Engineer: The target is a YdhG-like domain-containing protein from Haloferacales.

Target sequence: MTNSAYYDEELAGELRSAVAGVVTEWPGVAETETFGCPSFTADGTLFAVVATQGLALTQLPDDEKKAFAEAYPTESFAPGERRVDSWVVVPRDAAPDDVDGLVSFLRASYESARGE

Starting binder: MSKEEKREKALQILKIQEQAFPEELKDAVRKVENGEVTEELLEEIKEYNKEMPSPELDEVIKLIKEILAQ

Here is the predicted structure of the unmutated complex.
């Protein structure tokens, strides 16, 4: 079991596995760690982070952030005392029942990270 | 690991975290990228890591300490 201050595998491991299963097939994707959390880069640019808090999408364009907030309860990424206001997080409790919706937003973040 | 390999690994880690906190980490990234690895840099990274602890920054701190000891 991998644990850090911001990632508990027992709580977030299913979400991490679901995200990894989708995105690792996409060209240029690598899994790494950010703040001890499973994270995904596209050609070296971070586009998603899985934390106990939930799934953070780190490269969504502003119109996609608005659409994402309309589809899910969303919040800023706040793994400790700091906030990353430019990242949009769907809480872990809200994520499990809409894989198709999450995939399209994961794709949007990925495409933006690649400059597409 | 050579000094250069340690510096490159530290830079790789810092550049990813810089994507989240660019204003906080841009000077540290610049210093490592330019080879300006000093005791001052080490203290800056330690202070940042206190506020936002992460295992990958623990590795950066270790790598920088090793560079300075060589």
């Amino acid at each position: 079991m991998t644990n850090s201050a911001y990632y508990d595998e027992e709580l977030a491991g299913e979400l991490r596995s679901a995200v990894a299963g989708v995105v690792t097939e996409w060209p240029g994707v690598a899994e790494t760690e950010t703040f001890g959390c499973p994270s995904f880069t596209a050609d070296g640019t971070l586009f998603a982070v899985v934390a106990t808090q939930g799934l953070a999408l780190t490269q969504l364009p502003d119109d996609e952030k608005k659409a994402f907030a309309e589809a899910y309860p969303t919040e800023s990424f706040a793994p400790g005392e700091r906030r990353v206001d430019s990242w949009v997080v769907v809480p872990r409790d809200a994520a499990p029942d809409d894989v198709d919706g999450l995939v399209s937003f994961l794709r949007a973040s990925y495409e933006s990270a690649r400059g597409e | 690991m050579s000094k250069e390999e340690k510096r490159e690994k530290a830079l790789q880690i810092l550049k990813i975290q810089e994507q989240a906190f660019p204003e906080e980490l841009k000077d540290a990234v610049r210093k490592v990228e330019n080879g300006e690895v000093t005791e001052e840099l080490l203290e800056e990274i330690k202070e940042y890591n206190k506020e936002m602890p992460s295992p990958e920054l623990d590795e950066v701190i270790k790598l920088i300490k090793e560079i300075l000891a060589q």

Analyst: Every structure and outcome here is a computational prediction of the interface, not a laboratory measurement.

Engineer: What does Q17S/Q19Y/E51M do to the binder? Q17 rests on target F35, Q19 touches target T45 and hydrogen-bonds to the backbone on either side, and E51 forms a salt bridge with target R82.

Analyst: Predicted affinity decreases, so the starting sequence remains the working design. The variant has no reliable placement. Losing the polar links at 19 and 51 may matter, but the three effects cannot be separated.

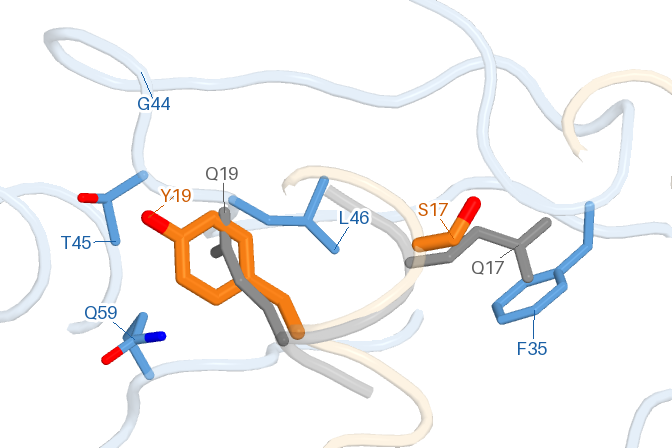
Q19Y/Q17S overlaid on the earlier pose, with old side chains gray, new ones orange and target residues, including F35, T45 and L46, blue. Throughout, dashed lines are the polar contacts of just the one model drawn; the discussion ignores those that don't recur across predictions.

Engineer: What about Q17F/A20I/E56Y? All three positions touch target F35. A20 also meets target W87, while E56 hydrogen-bonds to the target's F35 and G36 backbone, near its E33.

Analyst: That ranks worse and is dropped. Its binding position is uncertain, though three bulkier side chains might crowd target F35.

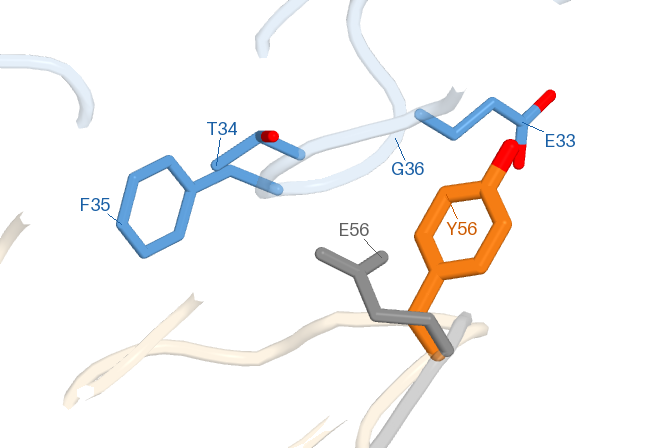
E56Y overlaid on the earlier pose, near target E33, F35 and G36.

Engineer: And I16L/Q17Y, in the first helix? I16 lies against target T34, and Q17 against target F35.

Analyst: Predicted affinity rises, making this the working design. L16 touches target L46, while Y17 covers target T34 and F35 and hydrogen-bonds to the latter's backbone. Binder E51 and P53 gain hydrogen bonds to target E81 and Y6, respectively. Tyrosine plausibly suits this patch by offering both a ring and a hydroxyl, though leucine may contribute.

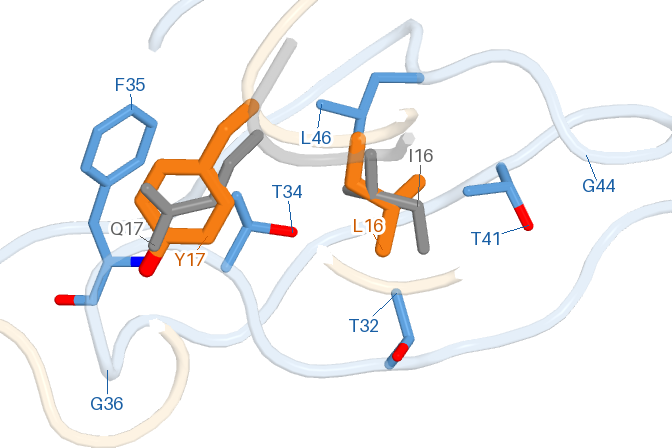
I16L/Q17Y beside target T34, F35 and L46.

Engineer: How does Y17F/M52L/E56W fare? Y17 and E56 both bond to the target backbone, and M52 sits among target F35, P79 and R82.

Analyst: It comes out far behind in the prediction, with no dependable pose. Phenylalanine lacks the hydroxyl and tryptophan is much larger than glutamate, so lost hydrogen bonds and crowding are both possible.

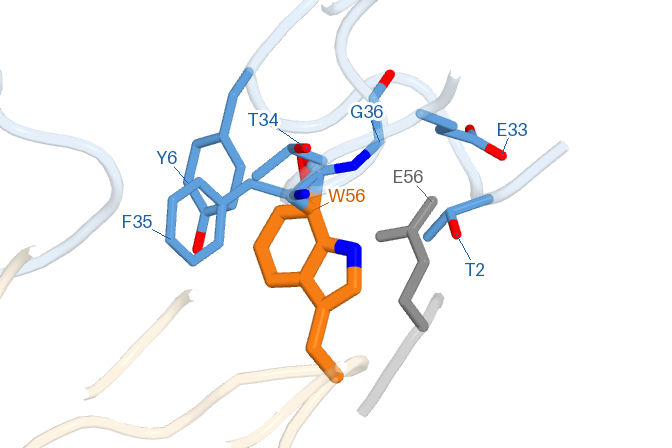
E56W near target E33, T34, F35 and G36.

Engineer: Take F21I/L25F/E56S. F21 touches target F35, R82 and V84, L25 has no lasting contact, and E56 presses against target E33.

Analyst: Predicted affinity increases, and all three substitutions carry forward. I21 keeps the same partners, and F25 makes no lasting contact either. S56 hydrogen-bonds to the side chain and backbone of target E33, which binder P55 now touches too. Replacing repulsion between two acids with hydrogen bonds is a likely reason, though that change is not isolated.

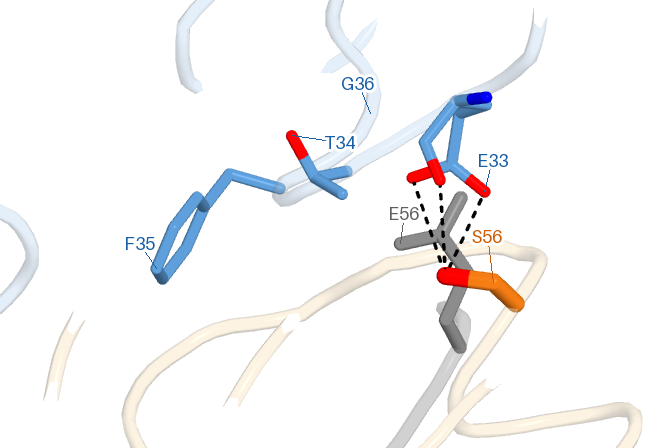
E56S beside target E33, T34, F35 and G36.

Engineer: What happens with Y17L/P55N/S56R? Y17 bonds to the backbone of target F35, while P55 and S56, in the fourth helix, engage target E33.

Analyst: Predicted affinity falls sharply, and the working design stands. No clear binding arrangement emerges. Arginine could complement the target's acid, but may be too long here, and leucine cannot supply tyrosine's hydrogen bond.

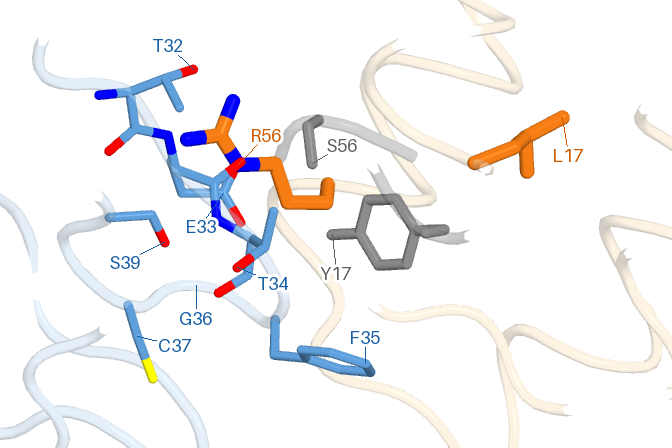
S56R/Y17L overlaid on the earlier pose, near target E33, T34 and F35.

Engineer: And L16T/Y17I/S54M? L16 and Y17 share target T34, while Y17 and the loop residue S54 share target F35.

Analyst: The variant ranks far worse and cannot be placed reliably. Two adjacent beta-branched residues may strain the first helix, besides removing the tyrosine's contacts.

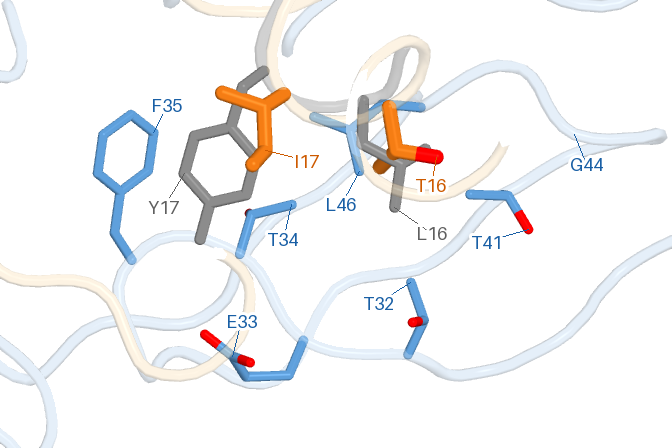
L16T/Y17I overlaid on the earlier pose, near target T34, F35 and L46.

Engineer: Consider A20T/Y48N/E51L. A20 nestles against target F35 and W87. Y48 grazes target R82, with which E51 pairs.

Analyst: This is computed to be unfavorable and is set aside. T20 keeps both aromatic neighbours and binder S54 gains a hydrogen bond to target E33, but N48 and L51 have no stable partners. The lost salt bridge is a plausible cost.

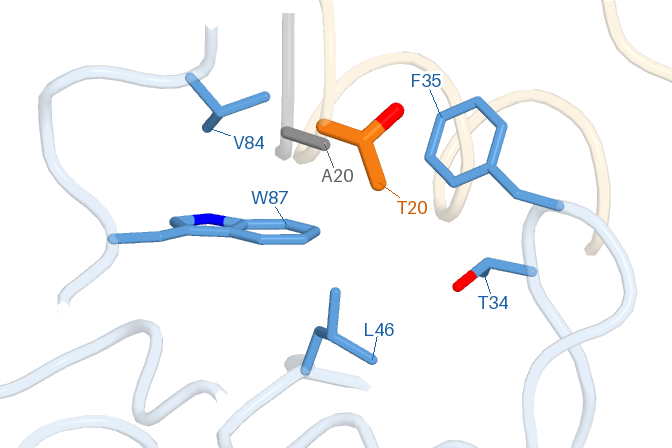
A20T beside target F35, V84 and W87.

Engineer: How about L16I/E51N/S56P? The old residues contact target T34, R82 and E33, respectively.

Analyst: Predicted affinity decreases greatly, and the pose is unresolved. Proline has neither serine's hydroxyl nor a backbone NH, and asparagine has no charge, so two polar anchors may disappear together.

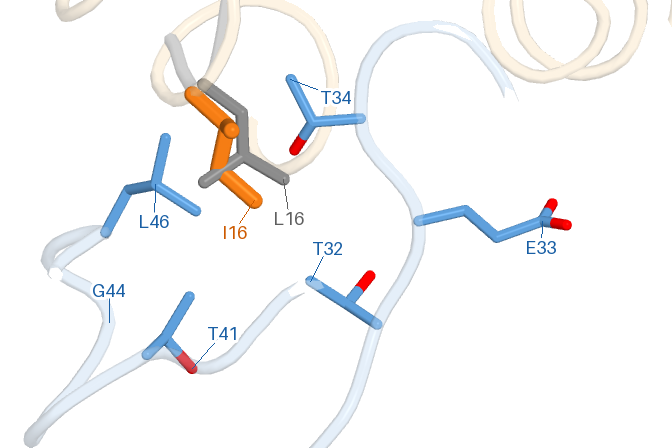
L16I near target T34, T41 and L46.

Engineer: What of Y48L/K62R? Y48, in the third helix, only brushes target R82, and K62 has no consistent target contact.

Analyst: It ranks far better and becomes the working design. The contacts do not explain why: L48 still just brushes target R82, and R62 finds no regular partner.

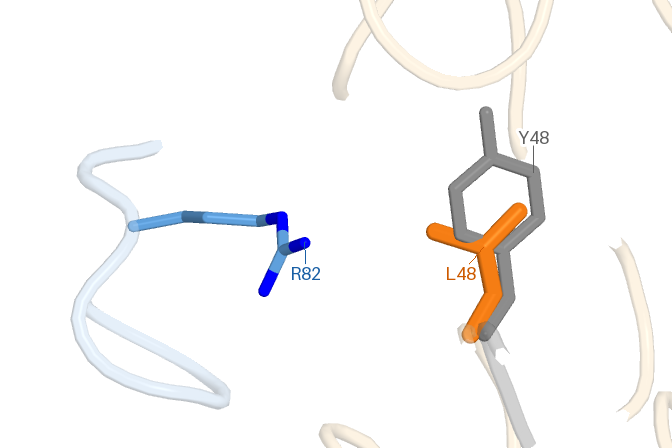
Y48L beside target R82.

Engineer: And I21F/S54V? Both loop residues touch target F35, and I21 also meets target V84.

Analyst: Predicted affinity falls steeply, so neither is kept. F21 adds target P79 and R82, and V54 adds target Y6. However, binder M52 loses those same P79 and R82 contacts, and binder L16 leaves target T34. The larger side chains may displace packing that was more useful.

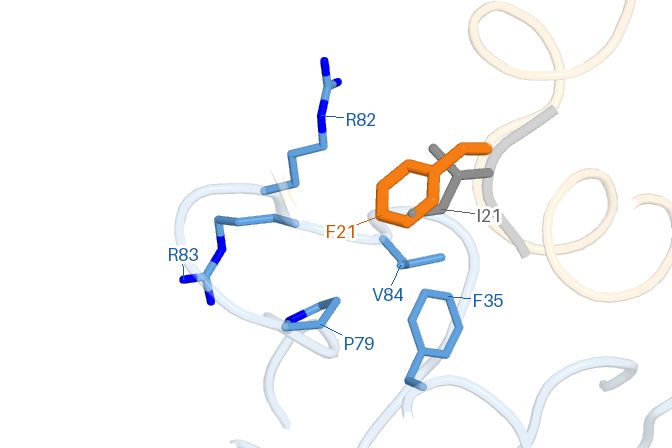
I21F among target F35, P79, R82 and V84.

Engineer: What does E24V/N49A/D58E do? E24, in the second helix, makes a salt bridge with target R82. The others have no persistent target contacts.

Analyst: It comes out ahead in the prediction and is the new working design. V24 still lies against target R82, while A49 and E58 remain unengaged. Binder E51 now packs against that arginine and bonds to the backbone of target E81. One well-placed acid may be enough for R82, though the other substitutions could help indirectly by favoring helix.

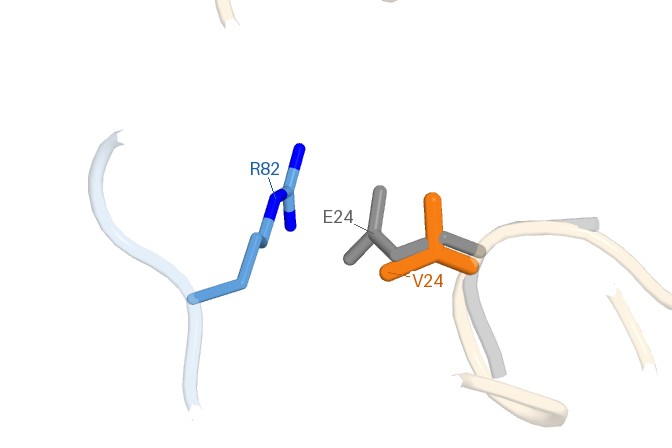
E24V beside target R82.

Engineer: Take Q19L/P55K. Q19 touches target T45 and bonds to the backbone of target L46, and P55 rests on target E33.

Analyst: The pair is computed to be strongly unfavorable. L19 contacts target Q59 instead, while K55 hydrogen-bonds to target T2 and, through its backbone, target E33. These links apparently fail to replace glutamine's hydrogen bond or proline's rigidity.

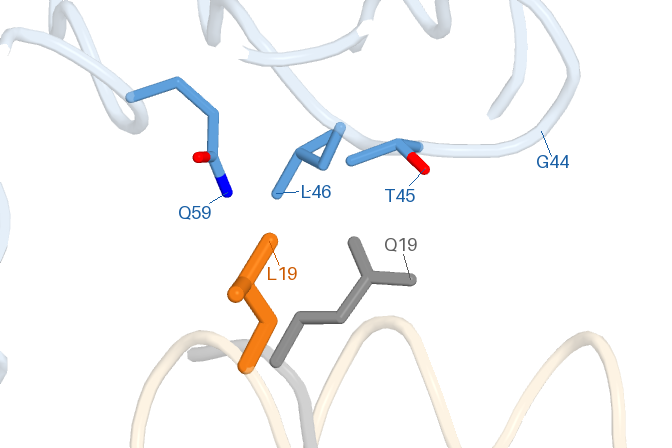
Q19L near target T45, L46 and Q59.

Engineer: How does Y17L/Q19A/E51D compare? The old side chains bond to the target backbone at F35, L46 and E81, respectively.

Analyst: It ranks much worse, without a trustworthy pose. Leucine and alanine cannot make those side-chain hydrogen bonds, and aspartate may not reach as glutamate does.

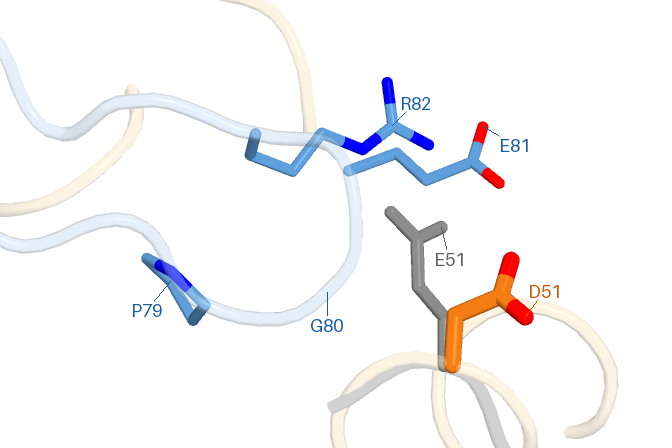
E51D overlaid on the earlier pose, near target G80, E81 and R82.

Engineer: And L16R/E51D? L16 sits against target T34 and L46, and E51 engages the target loop from G80 to R82.

Analyst: Predicted affinity decreases sharply, and placement is uncertain. Arginine brings charge to a packing site, while aspartate keeps the charge at 51 but shortens its reach. Either could be responsible.

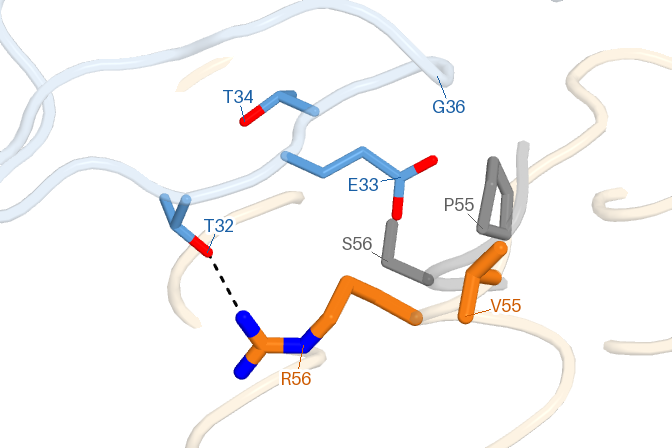
S56R/P55V near target T32, E33, T34 and G36.

Engineer: What about P55V/S56R, which precedes L16R/E51D in the series and starts from the same working design? P55 leans on target E33, and S56 hydrogen-bonds to it.

Analyst: It comes out far behind in the prediction, with no settled binding mode. Serine's compact hydrogen bonding may matter more than an opposite charge, although losing proline could also disturb the start of the helix.

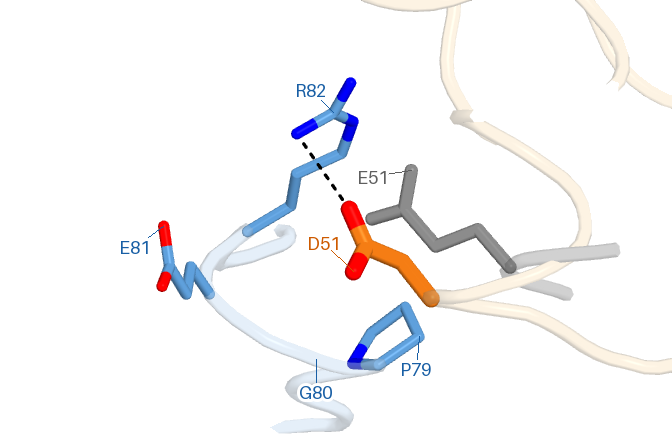
E51D, from L16R/E51D, near target G80, E81 and R82.

Engineer: Consider Y17M/P55H/S56Y. Y17 covers target T34 and F35, and the other two meet target E33.

Analyst: Predicted affinity falls a long way, and the new contacts cannot be assigned. Methionine gives up the ring and hydroxyl, while two bulky side chains may keep the fourth helix away from the target strand.

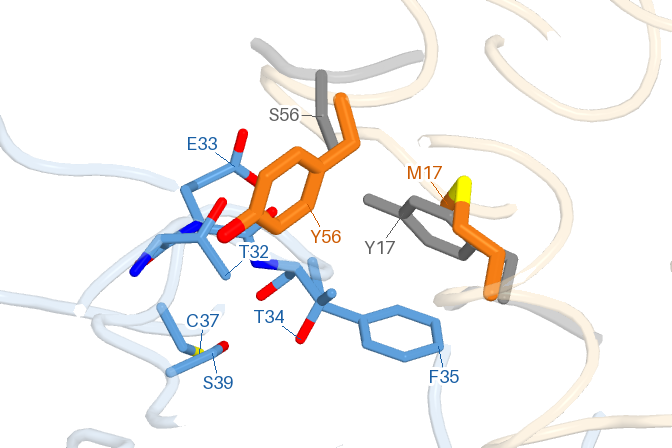
S56Y/Y17M overlaid on the earlier pose, near target E33, T34 and F35.

Engineer: What happens with S54M/S56R? S54 touches target F35, and S56 bonds to target E33.

Analyst: This is computed to be highly unfavorable, again without a reliable pose. Binder Y17 and P55 are retained here, which suggests that at least one of the two serines matters in itself.

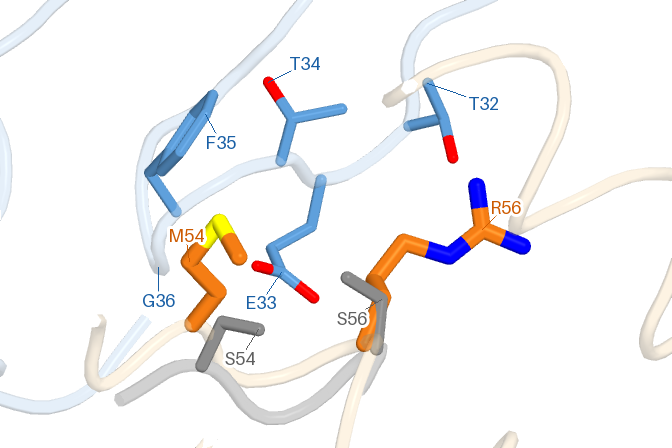
S56R/S54M overlaid on the earlier pose, near target E33 and F35.

Engineer: And L16P/L48K/E51H? L16 contacts target T34 and L46, L48 skims target R82, and E51 forms the salt bridge to it.

Analyst: The variant ranks far worse. P16 retains only target L46, K48 has no stable partner, and H51 merely grazes target Y6. Binder Q19 shifts toward target T58 and Q59. Proline may distort the first helix, and losing the salt bridge probably adds to the cost.

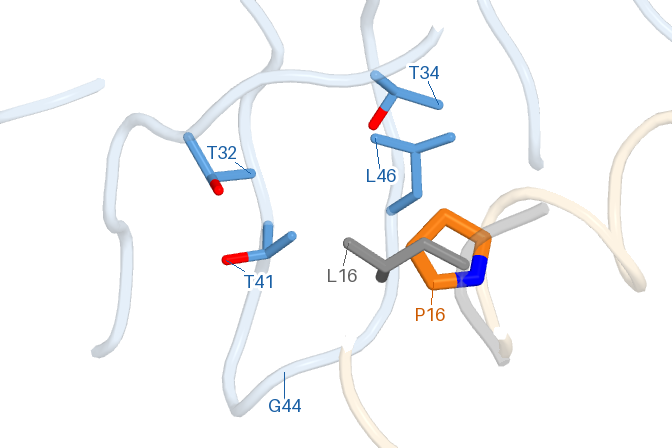
L16P near target T34, T41 and L46.

Engineer: Which design is best overall?

Analyst: The working design, carrying I16L/Q17Y/F21I/E24V/L25F/Y48L/N49A/E56S/D58E/K62R. It ranks far better than the start, and its interface is predicted with confidence.

Final binder: MSKEEKREKALQILKLYEQAIPEVFKDAVRKVENGEVTEELLEEIKELAKEMPSPSLEEVIRLIKEILAQ

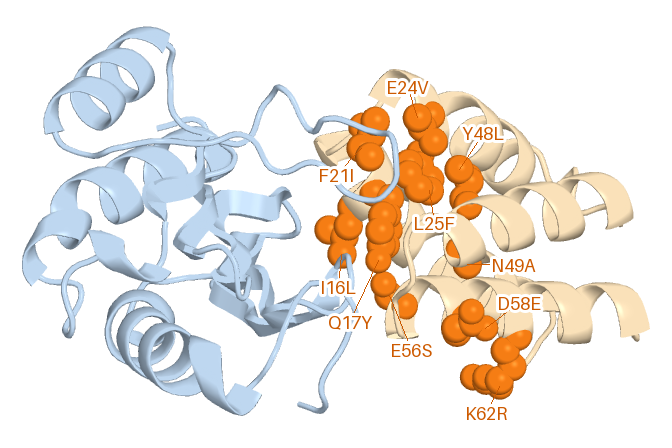
The final complex, with the target pale blue, the binder pale orange and side chains that differ from the start as orange spheres.

Engineer: What does this target want from a binder?

Analyst: The predictions favor close packing around target F35, supplied by binder Y17, A20, I21, M52 and S54, with L16 covering target T34 and L46 nearby. Tyrosine at 17 also bonds to the target backbone.

Around that core, they favor polar side chains of suitable length: glutamine at 19 for the backbone of target L46, a small hydrogen-bonding serine at 56 beside P55 for target E33, and glutamate at 51 for target E81 and R82. Valine serves at 24, where a second salt bridge appears dispensable. Leucine at 48 with arginine at 62 is strongly favored, for reasons the contacts do not reveal.

Because substitutions come in groups, these individual preferences are inferences. Taken together, the predictions argue against an acidic, bulky or proline residue at 56, charge or proline at 16, enlarging 21 and 54 together, shortening or neutralizing E51, and giving up the hydrogen bonds of Y17 and Q19.